Student: The target is a YdhG-like domain-containing protein from Cutibacterium. The site mixes greasy side chains with polar groups that must give up water when covered. How can a nanobody satisfy both?

The target sequence: MTLDRTIAHATPLDNADLIDAWLAAIPVDANRQRVSDLLNETLRTHPNLVLVWKWNMPMLTDHGSFIASWSASAKHLALAFEAATLDAFTERIIDEGYTRSKKMWQVRWDQPVPWPLIDDMLGHAIEVKKDCTTFWAR

The starting nanobody: EVQLVESGGGLVQPGGSLTLSCAASGFTFSSSFLAWYRQAPGKKRELVAGVFSDGSTRYMDSVKGRFTISRDNAKNSVYLQMNSLRAEDTAVYYCAAVEQGEIQSLYWGQGTLVTVSS

Predicted structure:
Amino acid sequence: MTLDRTIAHATPLDNADLIDAWLAAIPVDANRQRVSDLLNETLRTHPNLVLVWKWNMPMLTDHGSFIASWSASAKHLALAFEAATLDAFTERIIDEGYTRSKKMWQVRWDQPVPWPLIDDMLGHAIEVKKDCTTFWAR
Amino acid sequence: EVQLVESGGGLVQPGGSLTLSCAASGFTFSSSFLAWYRQAPGKKRELVAGVFSDGSTRYMDSVKGRFTISRDNAKNSVYLQMNSLRAEDTAVYYCAAVEQGEIQSLYWGQGTLVTVSS
Repeated sequence: MTLDRTIAHATPLDNADLIDAWLAAIPVDANRQRVSDLLNETLRTHPNLVLVWKWNMPMLTDHGSFIASWSASAKHLALAFEAATLDAFTERIIDEGYTRSKKMWQVRWDQPVPWPLIDDMLGHAIEVKKDCTTFWAR
Repeated sequence: EVQLVESGGGLVQPGGSLTLSCAASGFTFSSSFLAWYRQAPGKKRELVAGVFSDGSTRYMDSVKGRFTISRDNAKNSVYLQMNSLRAEDTAVYYCAAVEQGEIQSLYWGQGTLVTVSS
């Protein structure tokens, strides 16, 4: 399996094979495509983000600092953010019909992917971390 | 600590056979996707074969009918039977595991060299 061009462009060369292998391991083709499509839209819309291999998974970063991570489970697309960003958007996540856990929120595979909400959360996380010098917020 | 330890690589003539083995520890093996990847000099690492927890398999086109992946959950081991080997199968072969949970994590072994040479 070969990474989409947008994803490959946003990925350090020595991470590209690892991220491709991770995507290929998502067992349901439609779910794999949904994660790939969301990565593409994220990187297209926020071109300063870098997709890196860290902690055995792909992570979206801005100037070396964690922004978000998209992943898959059997039941849902998992959208990880730091707690401060999740807390800021919890009411909207619930009002739009989705659920959150401690470290992420979930979009079931039978639900639409709410790009406007995801994009607003990305914009928020990028802004609040713009001067952060560590991978995780302090 | 997650460990994936490959063995069984070596030198073999075209048309020959090898069995690769990977012993795993430090994660939930029985629910994981297990795979063999390979990397030839100057090429990208590519999926060769994978086996999901339900036993279903995935193969790259060029190895279908020649290679067979299998898993033994009792021994925490995954195998690759490689038959009818060709020069283009020469590569370092990596065992890989994808642990399922709230997030998906992919672990790699150190690799074992397979050389197919006449």

Tutor: Initially, the binder's framework lies against target L18 and A21, while its CDR3 loop reaches across target W22, W53, N56 and S71. Numbering is sequential along each chain, not by an antibody scheme. All structures and outcomes here are computed, not measured. Each candidate is compared with the baseline, the best design so far.

Student: Good or bad for binding: Q104P?

Tutor: Bad, by prediction. Binder Q104, in CDR3, rests on target W22 and hydrogen-bonds to its backbone, while its own backbone bonds to target W22 and S71. With proline, no reliable complex emerges. Proline lacks a backbone NH and restricts the chain, which probably disrupts that bonding.

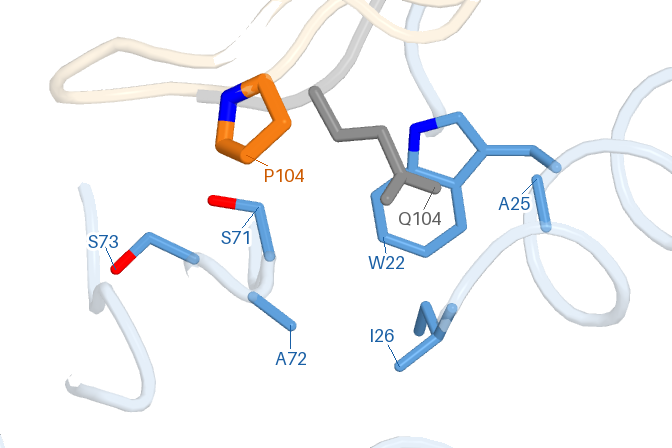
Q104P near target W22 and S71, with the old side chain gray, the new one orange and target residues blue. Each close-up shows one of several predicted models, with close polar atoms joined by dashes; the text goes by what most predictions agree on, which may be fewer bonds.

Student: Does R58I+L106N hurt binding?

Tutor: Yes, it is predicted to, and the binder's placement becomes uncertain. Binder R58, in CDR2, bonds to the backbone of target A24. Binder L106, in CDR3, nestles against target A21, W22 and W53. Polar asparagine seems ill suited to that greasy patch, though either edit could contribute.

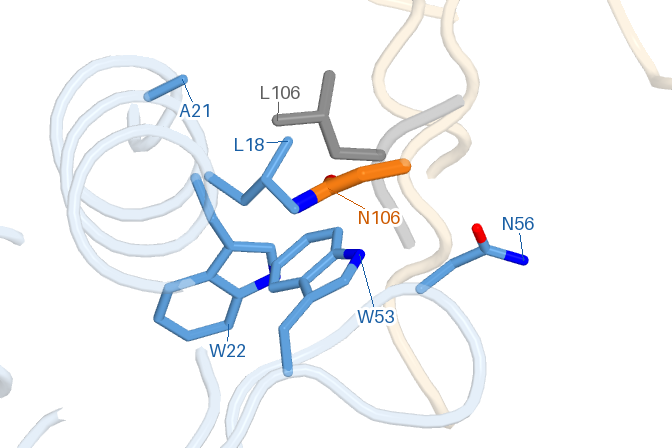
L106N laid onto the baseline pose, beside target A21, W22 and W53.

Student: Hypothetically, would R58V make binding worse or better?

Tutor: Neither, as modelled, so the baseline stays. Valine gives up the bond to target A24 but removes a positive charge near target R32, perhaps an even trade. Elsewhere, binder R45 loses its backbone bond to target D17, and binder K44 approaches the like-charged target R5.

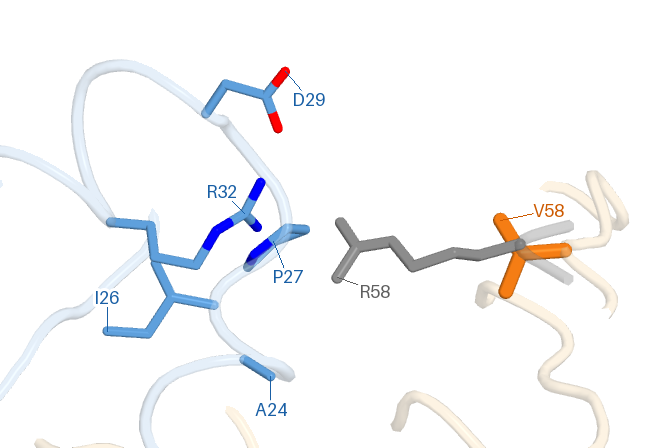
R58V near target A24 and R32.

Student: Is F33A+Q104R good or bad for binding?

Tutor: Bad, the prediction says, with no dependable pose. Alanine removes the CDR1 ring that leans on target A25, and arginine brings a charge to the position beside target W22. Their effects can't be separated here.

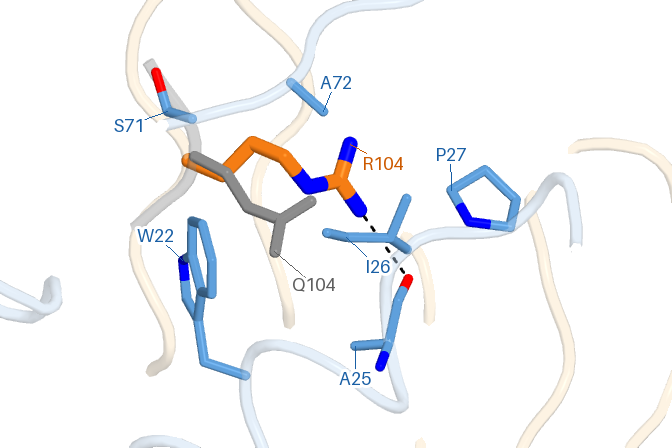
Q104R near target W22, A25 and S71.

Student: Does E102G hurt binding?

Tutor: Yes, predicted binding suffers, and the binder finds no clear placement. Its E102, in CDR3, only grazes target S73, A78, S101 and M104, so contacts don't explain this. Glycine may make the loop too floppy.

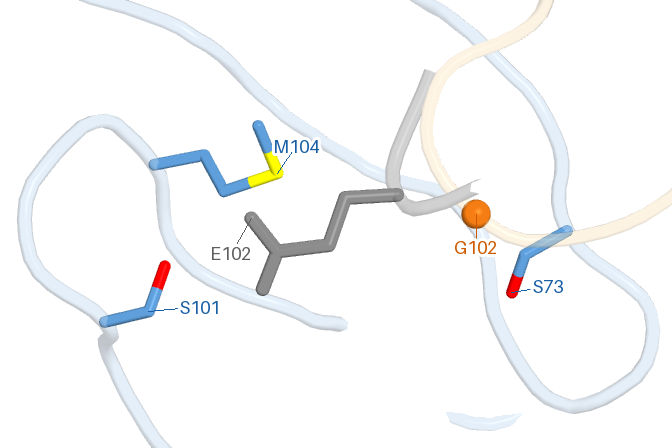
E102G laid onto the baseline pose, near target S73, S101 and M104.

Student: Would Q104M make binding worse or better?

Tutor: Better, by prediction, and it becomes the baseline. Binder M104 keeps the backbone bonds to target W22 and S71. It gives up glutamine's side-chain hydrogen bond, but its packing now extends beyond target W22 to A25 and I26. A flexible, nonpolar chain apparently suits this hydrophobic nook better than an amide.

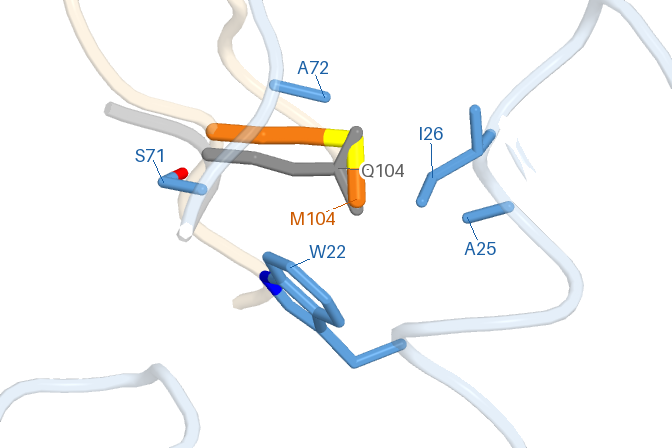
Q104M among target W22, A25 and I26.

Student: Good or bad for binding: Q100L?

Tutor: Neither, as computed, so it isn't kept. Binder Q100, in CDR3, skims target P27, A72, S73 and A74. Leucine settles against P27 and S73, yet that closer contact brings no clear gain.

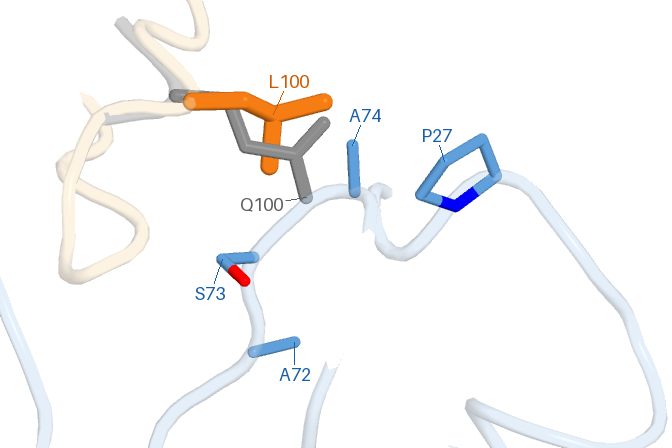
Q100L near target P27 and S73.

Student: Does G101Q+Y107A hurt binding?

Tutor: Yes, it is expected to. Both edits lie in CDR3. Binder position 101 only brushes target S73 either way, while alanine loses most of the tyrosine's contact with target N56. Binder S105 now meets N56, and binder I103 loses its packing against target S71. The missing ring is a plausible cause, but this pair alone can't establish that.

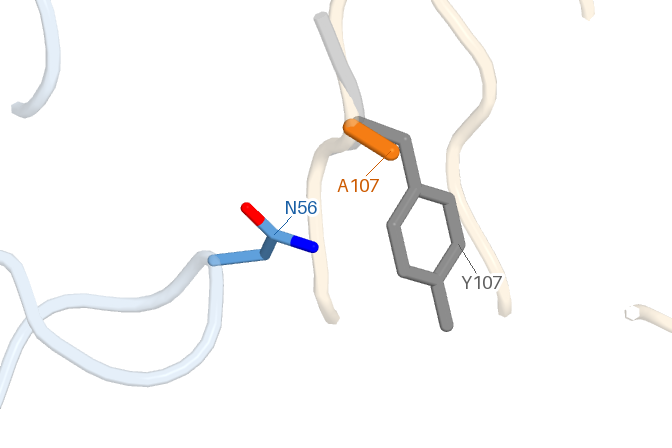
Y107A beside target N56.

Student: Hypothetically, would the binder edit M104R make binding worse or better?

Tutor: Far worse, in the prediction, with no convincing complex. Methionine's neighbours, target W22, A25 and I26, are nonpolar and probably offer a buried charge little compensation for losing water.

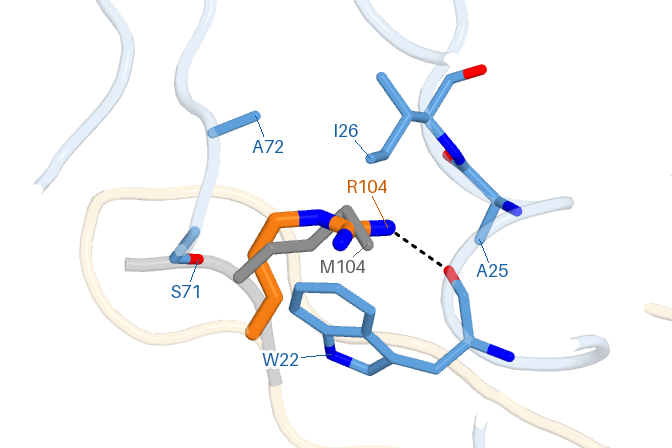
Binder M104R near target W22, A25 and I26.

Student: Good or bad for binding: M104L+S105N?

Tutor: Very bad, as modelled, and the pose is unresolved. Leucine is greasy too, but its branch may not fit where methionine lies against target W22. Binder S105 only lightly touches target W22, W55 and N56, though its replacement could share the blame.

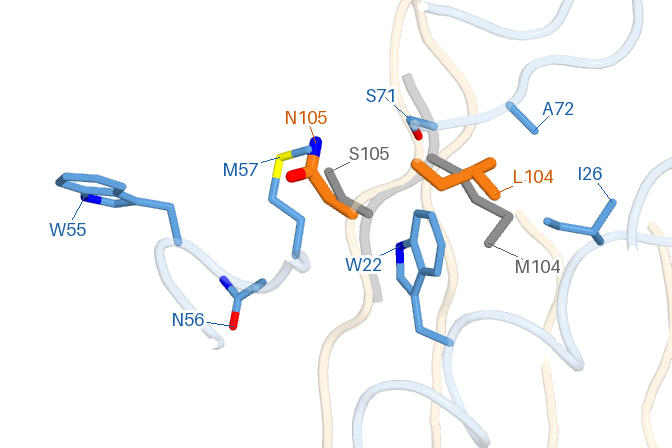
Binder M104L+S105N near target W22, W55 and N56.

Student: Does M104I hurt the nanobody's binding?

Tutor: Yes, predicted binding falls sharply, leaving no trustworthy pose. This single edit shows that hydrophobicity isn't enough. Isoleucine branches next to the backbone, so it may crowd the bonds to target W22 and S71 while lacking methionine's reach.

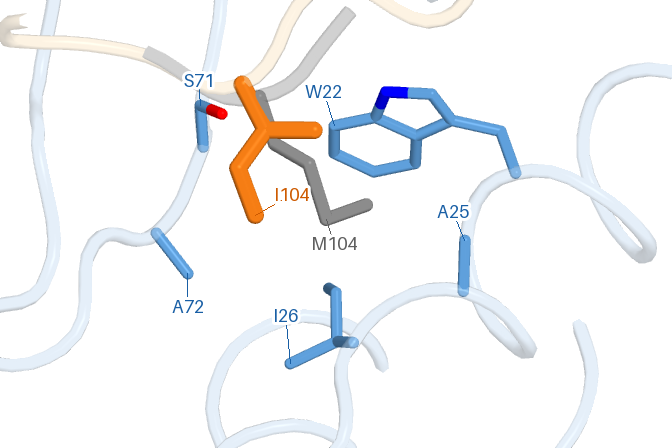
Binder M104I near target W22, I26 and S71.

Student: Would R58F make binding worse or better?

Tutor: Worse, by prediction. In this baseline, binder R58 hardly reaches target A24, and phenylalanine finds no consistent partner. Binder I103 also loses its packing against the target's own M104. Since valine is tolerated in the starting design, losing arginine is an incomplete explanation, and the local contacts offer no better one.

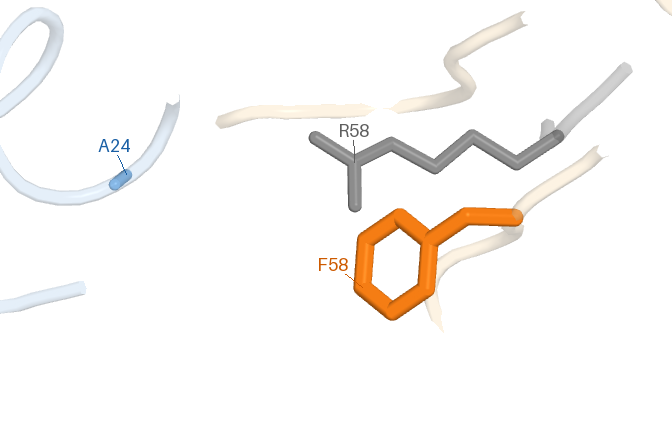
R58F near target A24.

Student: Is the binder edit M104N good or bad for binding?

Tutor: Very bad, as computed, with no settled placement. Asparagine is polar and shorter than both methionine and the original glutamine. It probably leaves the space beside target W22, A25 and I26 poorly filled.

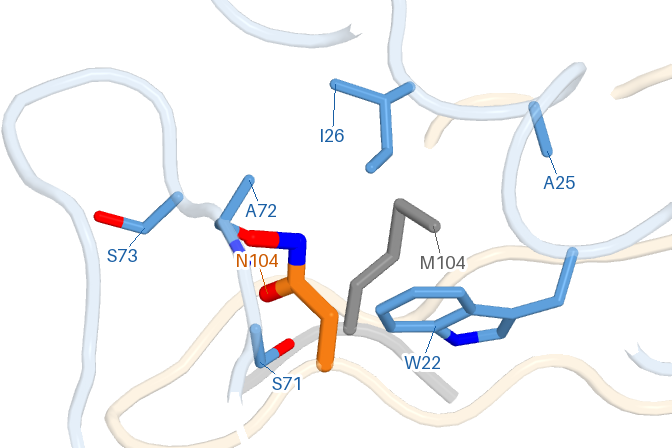
Binder M104N near target W22, A25 and I26.

Student: Does G101Q alone hurt binding?

Tutor: No, it is predicted to help, and it joins Q104M in the baseline. Like glycine, glutamine merely grazes target S73, so its contacts don't explain the gain. It may steady the loop. This also points to Y107A as the harmful half of the earlier pair.

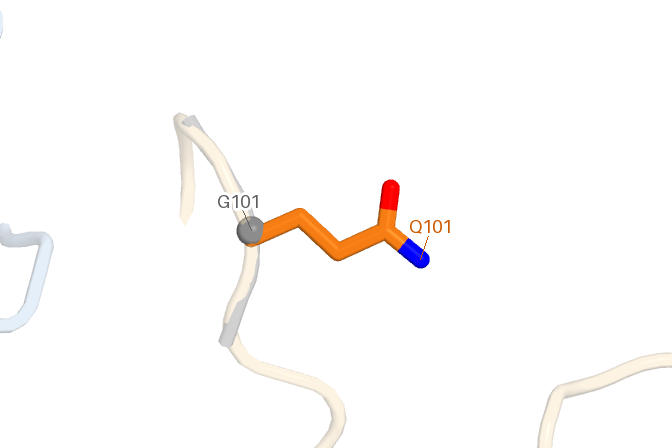
G101Q, with no target residue close enough to be drawn.

Student: Hypothetically, would Q100I+Q101T make binding worse or better?

Tutor: Better, as modelled, and both edits carry forward. Beforehand, binder Q100 bonds to the backbone of target A72 and rests against target S73. Isoleucine drops that bond and packs against both target P27 and S73, while binder position 101 still only skims S73. Binder M104 also gains a backbone-to-backbone bond with target A72. A nonpolar side chain plausibly suits the proline ring, but this candidate can't apportion the credit.

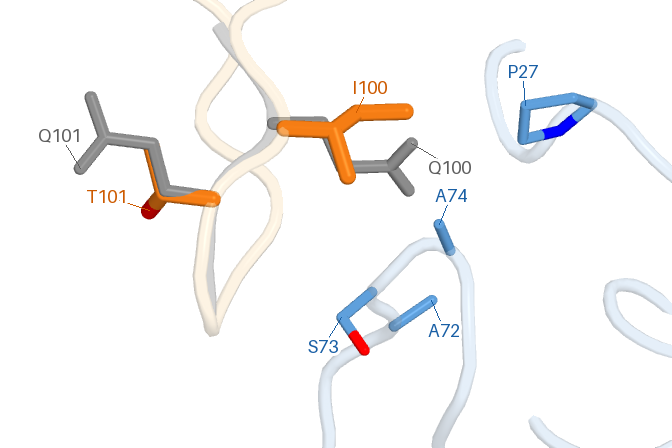
Q100I+Q101T near target P27, A72 and S73.

Student: Good or bad for binding: I100Q?

Tutor: Very bad, by prediction. Glutamine loses isoleucine's packing and scarcely reaches target P27 and A72. A new hydrogen bond from binder E102 to target S101 doesn't make up for it. So isoleucine matters, at least alongside binder T101. Leucine touches the same target residues without benefit when next to G101, which suggests that side-chain shape or loop context matters too.

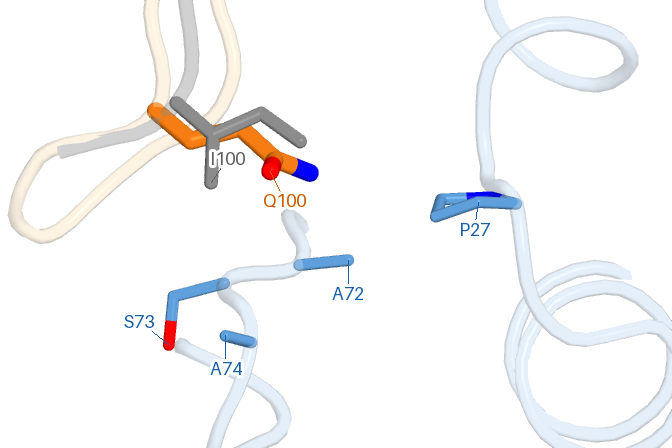
I100Q near target P27, A72 and S73.

Student: Does T101G+M104P hurt binding?

Tutor: Yes, severely, according to the prediction, and no credible pose remains. Proline removes methionine's reach toward target W22, A25 and I26, and alters a backbone that bonds to target W22, S71 and A72. Glycine may loosen the loop as well, but their shares are unknown.

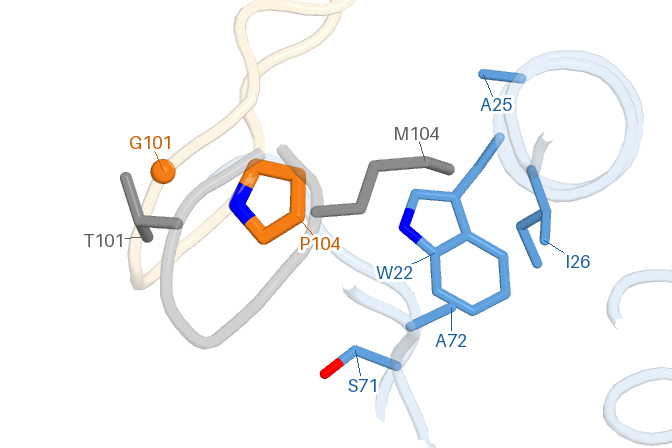
Binder T101G+M104P, with target W22, S71 and A72.

Student: Which design comes out best overall?

Tutor: The one carrying Q100I+G101T+Q104M relative to the start. Its predicted binding is far better than the starting design's, and its interface is modelled with confidence.

Its sequence: EVQLVESGGGLVQPGGSLTLSCAASGFTFSSSFLAWYRQAPGKKRELVAGVFSDGSTRYMDSVKGRFTISRDNAKNSVYLQMNSLRAEDTAVYYCAAVEITEIMSLYWGQGTLVTVSS

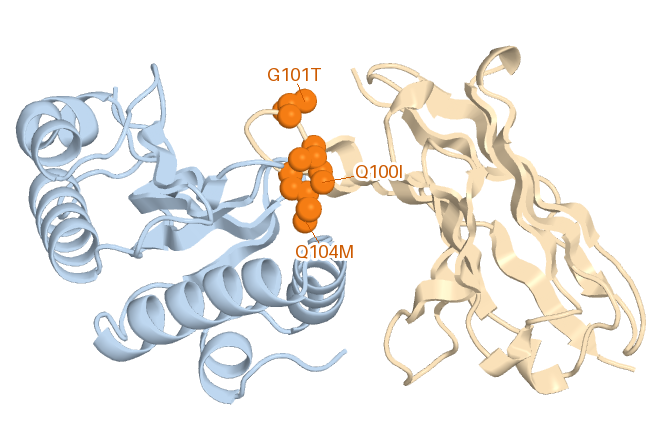
The whole final complex, with the target pale blue, the binder pale orange and side chains that differ from the start as orange spheres.

Student: So what does this target want from a binder?

Tutor: The predictions favor a CDR3 that combines backbone hydrogen bonds with well-fitted nonpolar side chains. At binder position 104, that means methionine, long, unbranched and uncharged, lying against target W22, A25 and I26. At 100, they favor isoleucine against target P27 and S73, with threonine beside it at 101.

Around these, the preferred design keeps binder I103 against target S71 and M104, binder L106 against target A21, W22 and W53, and the ring of binder Y107 against target N56. In the binder's framework, W108 covers target L18, A21 and W53, and Q39 bonds to target D17. The case for I103, W108 and Q39 rests on contacts alone, and L106 is edited only in a pair.

The predictions disfavor proline, arginine, asparagine or a branched aliphatic side chain at binder position 104, glycine at 102 and probably 101, phenylalanine at 58, and trimming Y107 to alanine. They favor added hydrophobicity where its shape fits and the loop's backbone bonds survive.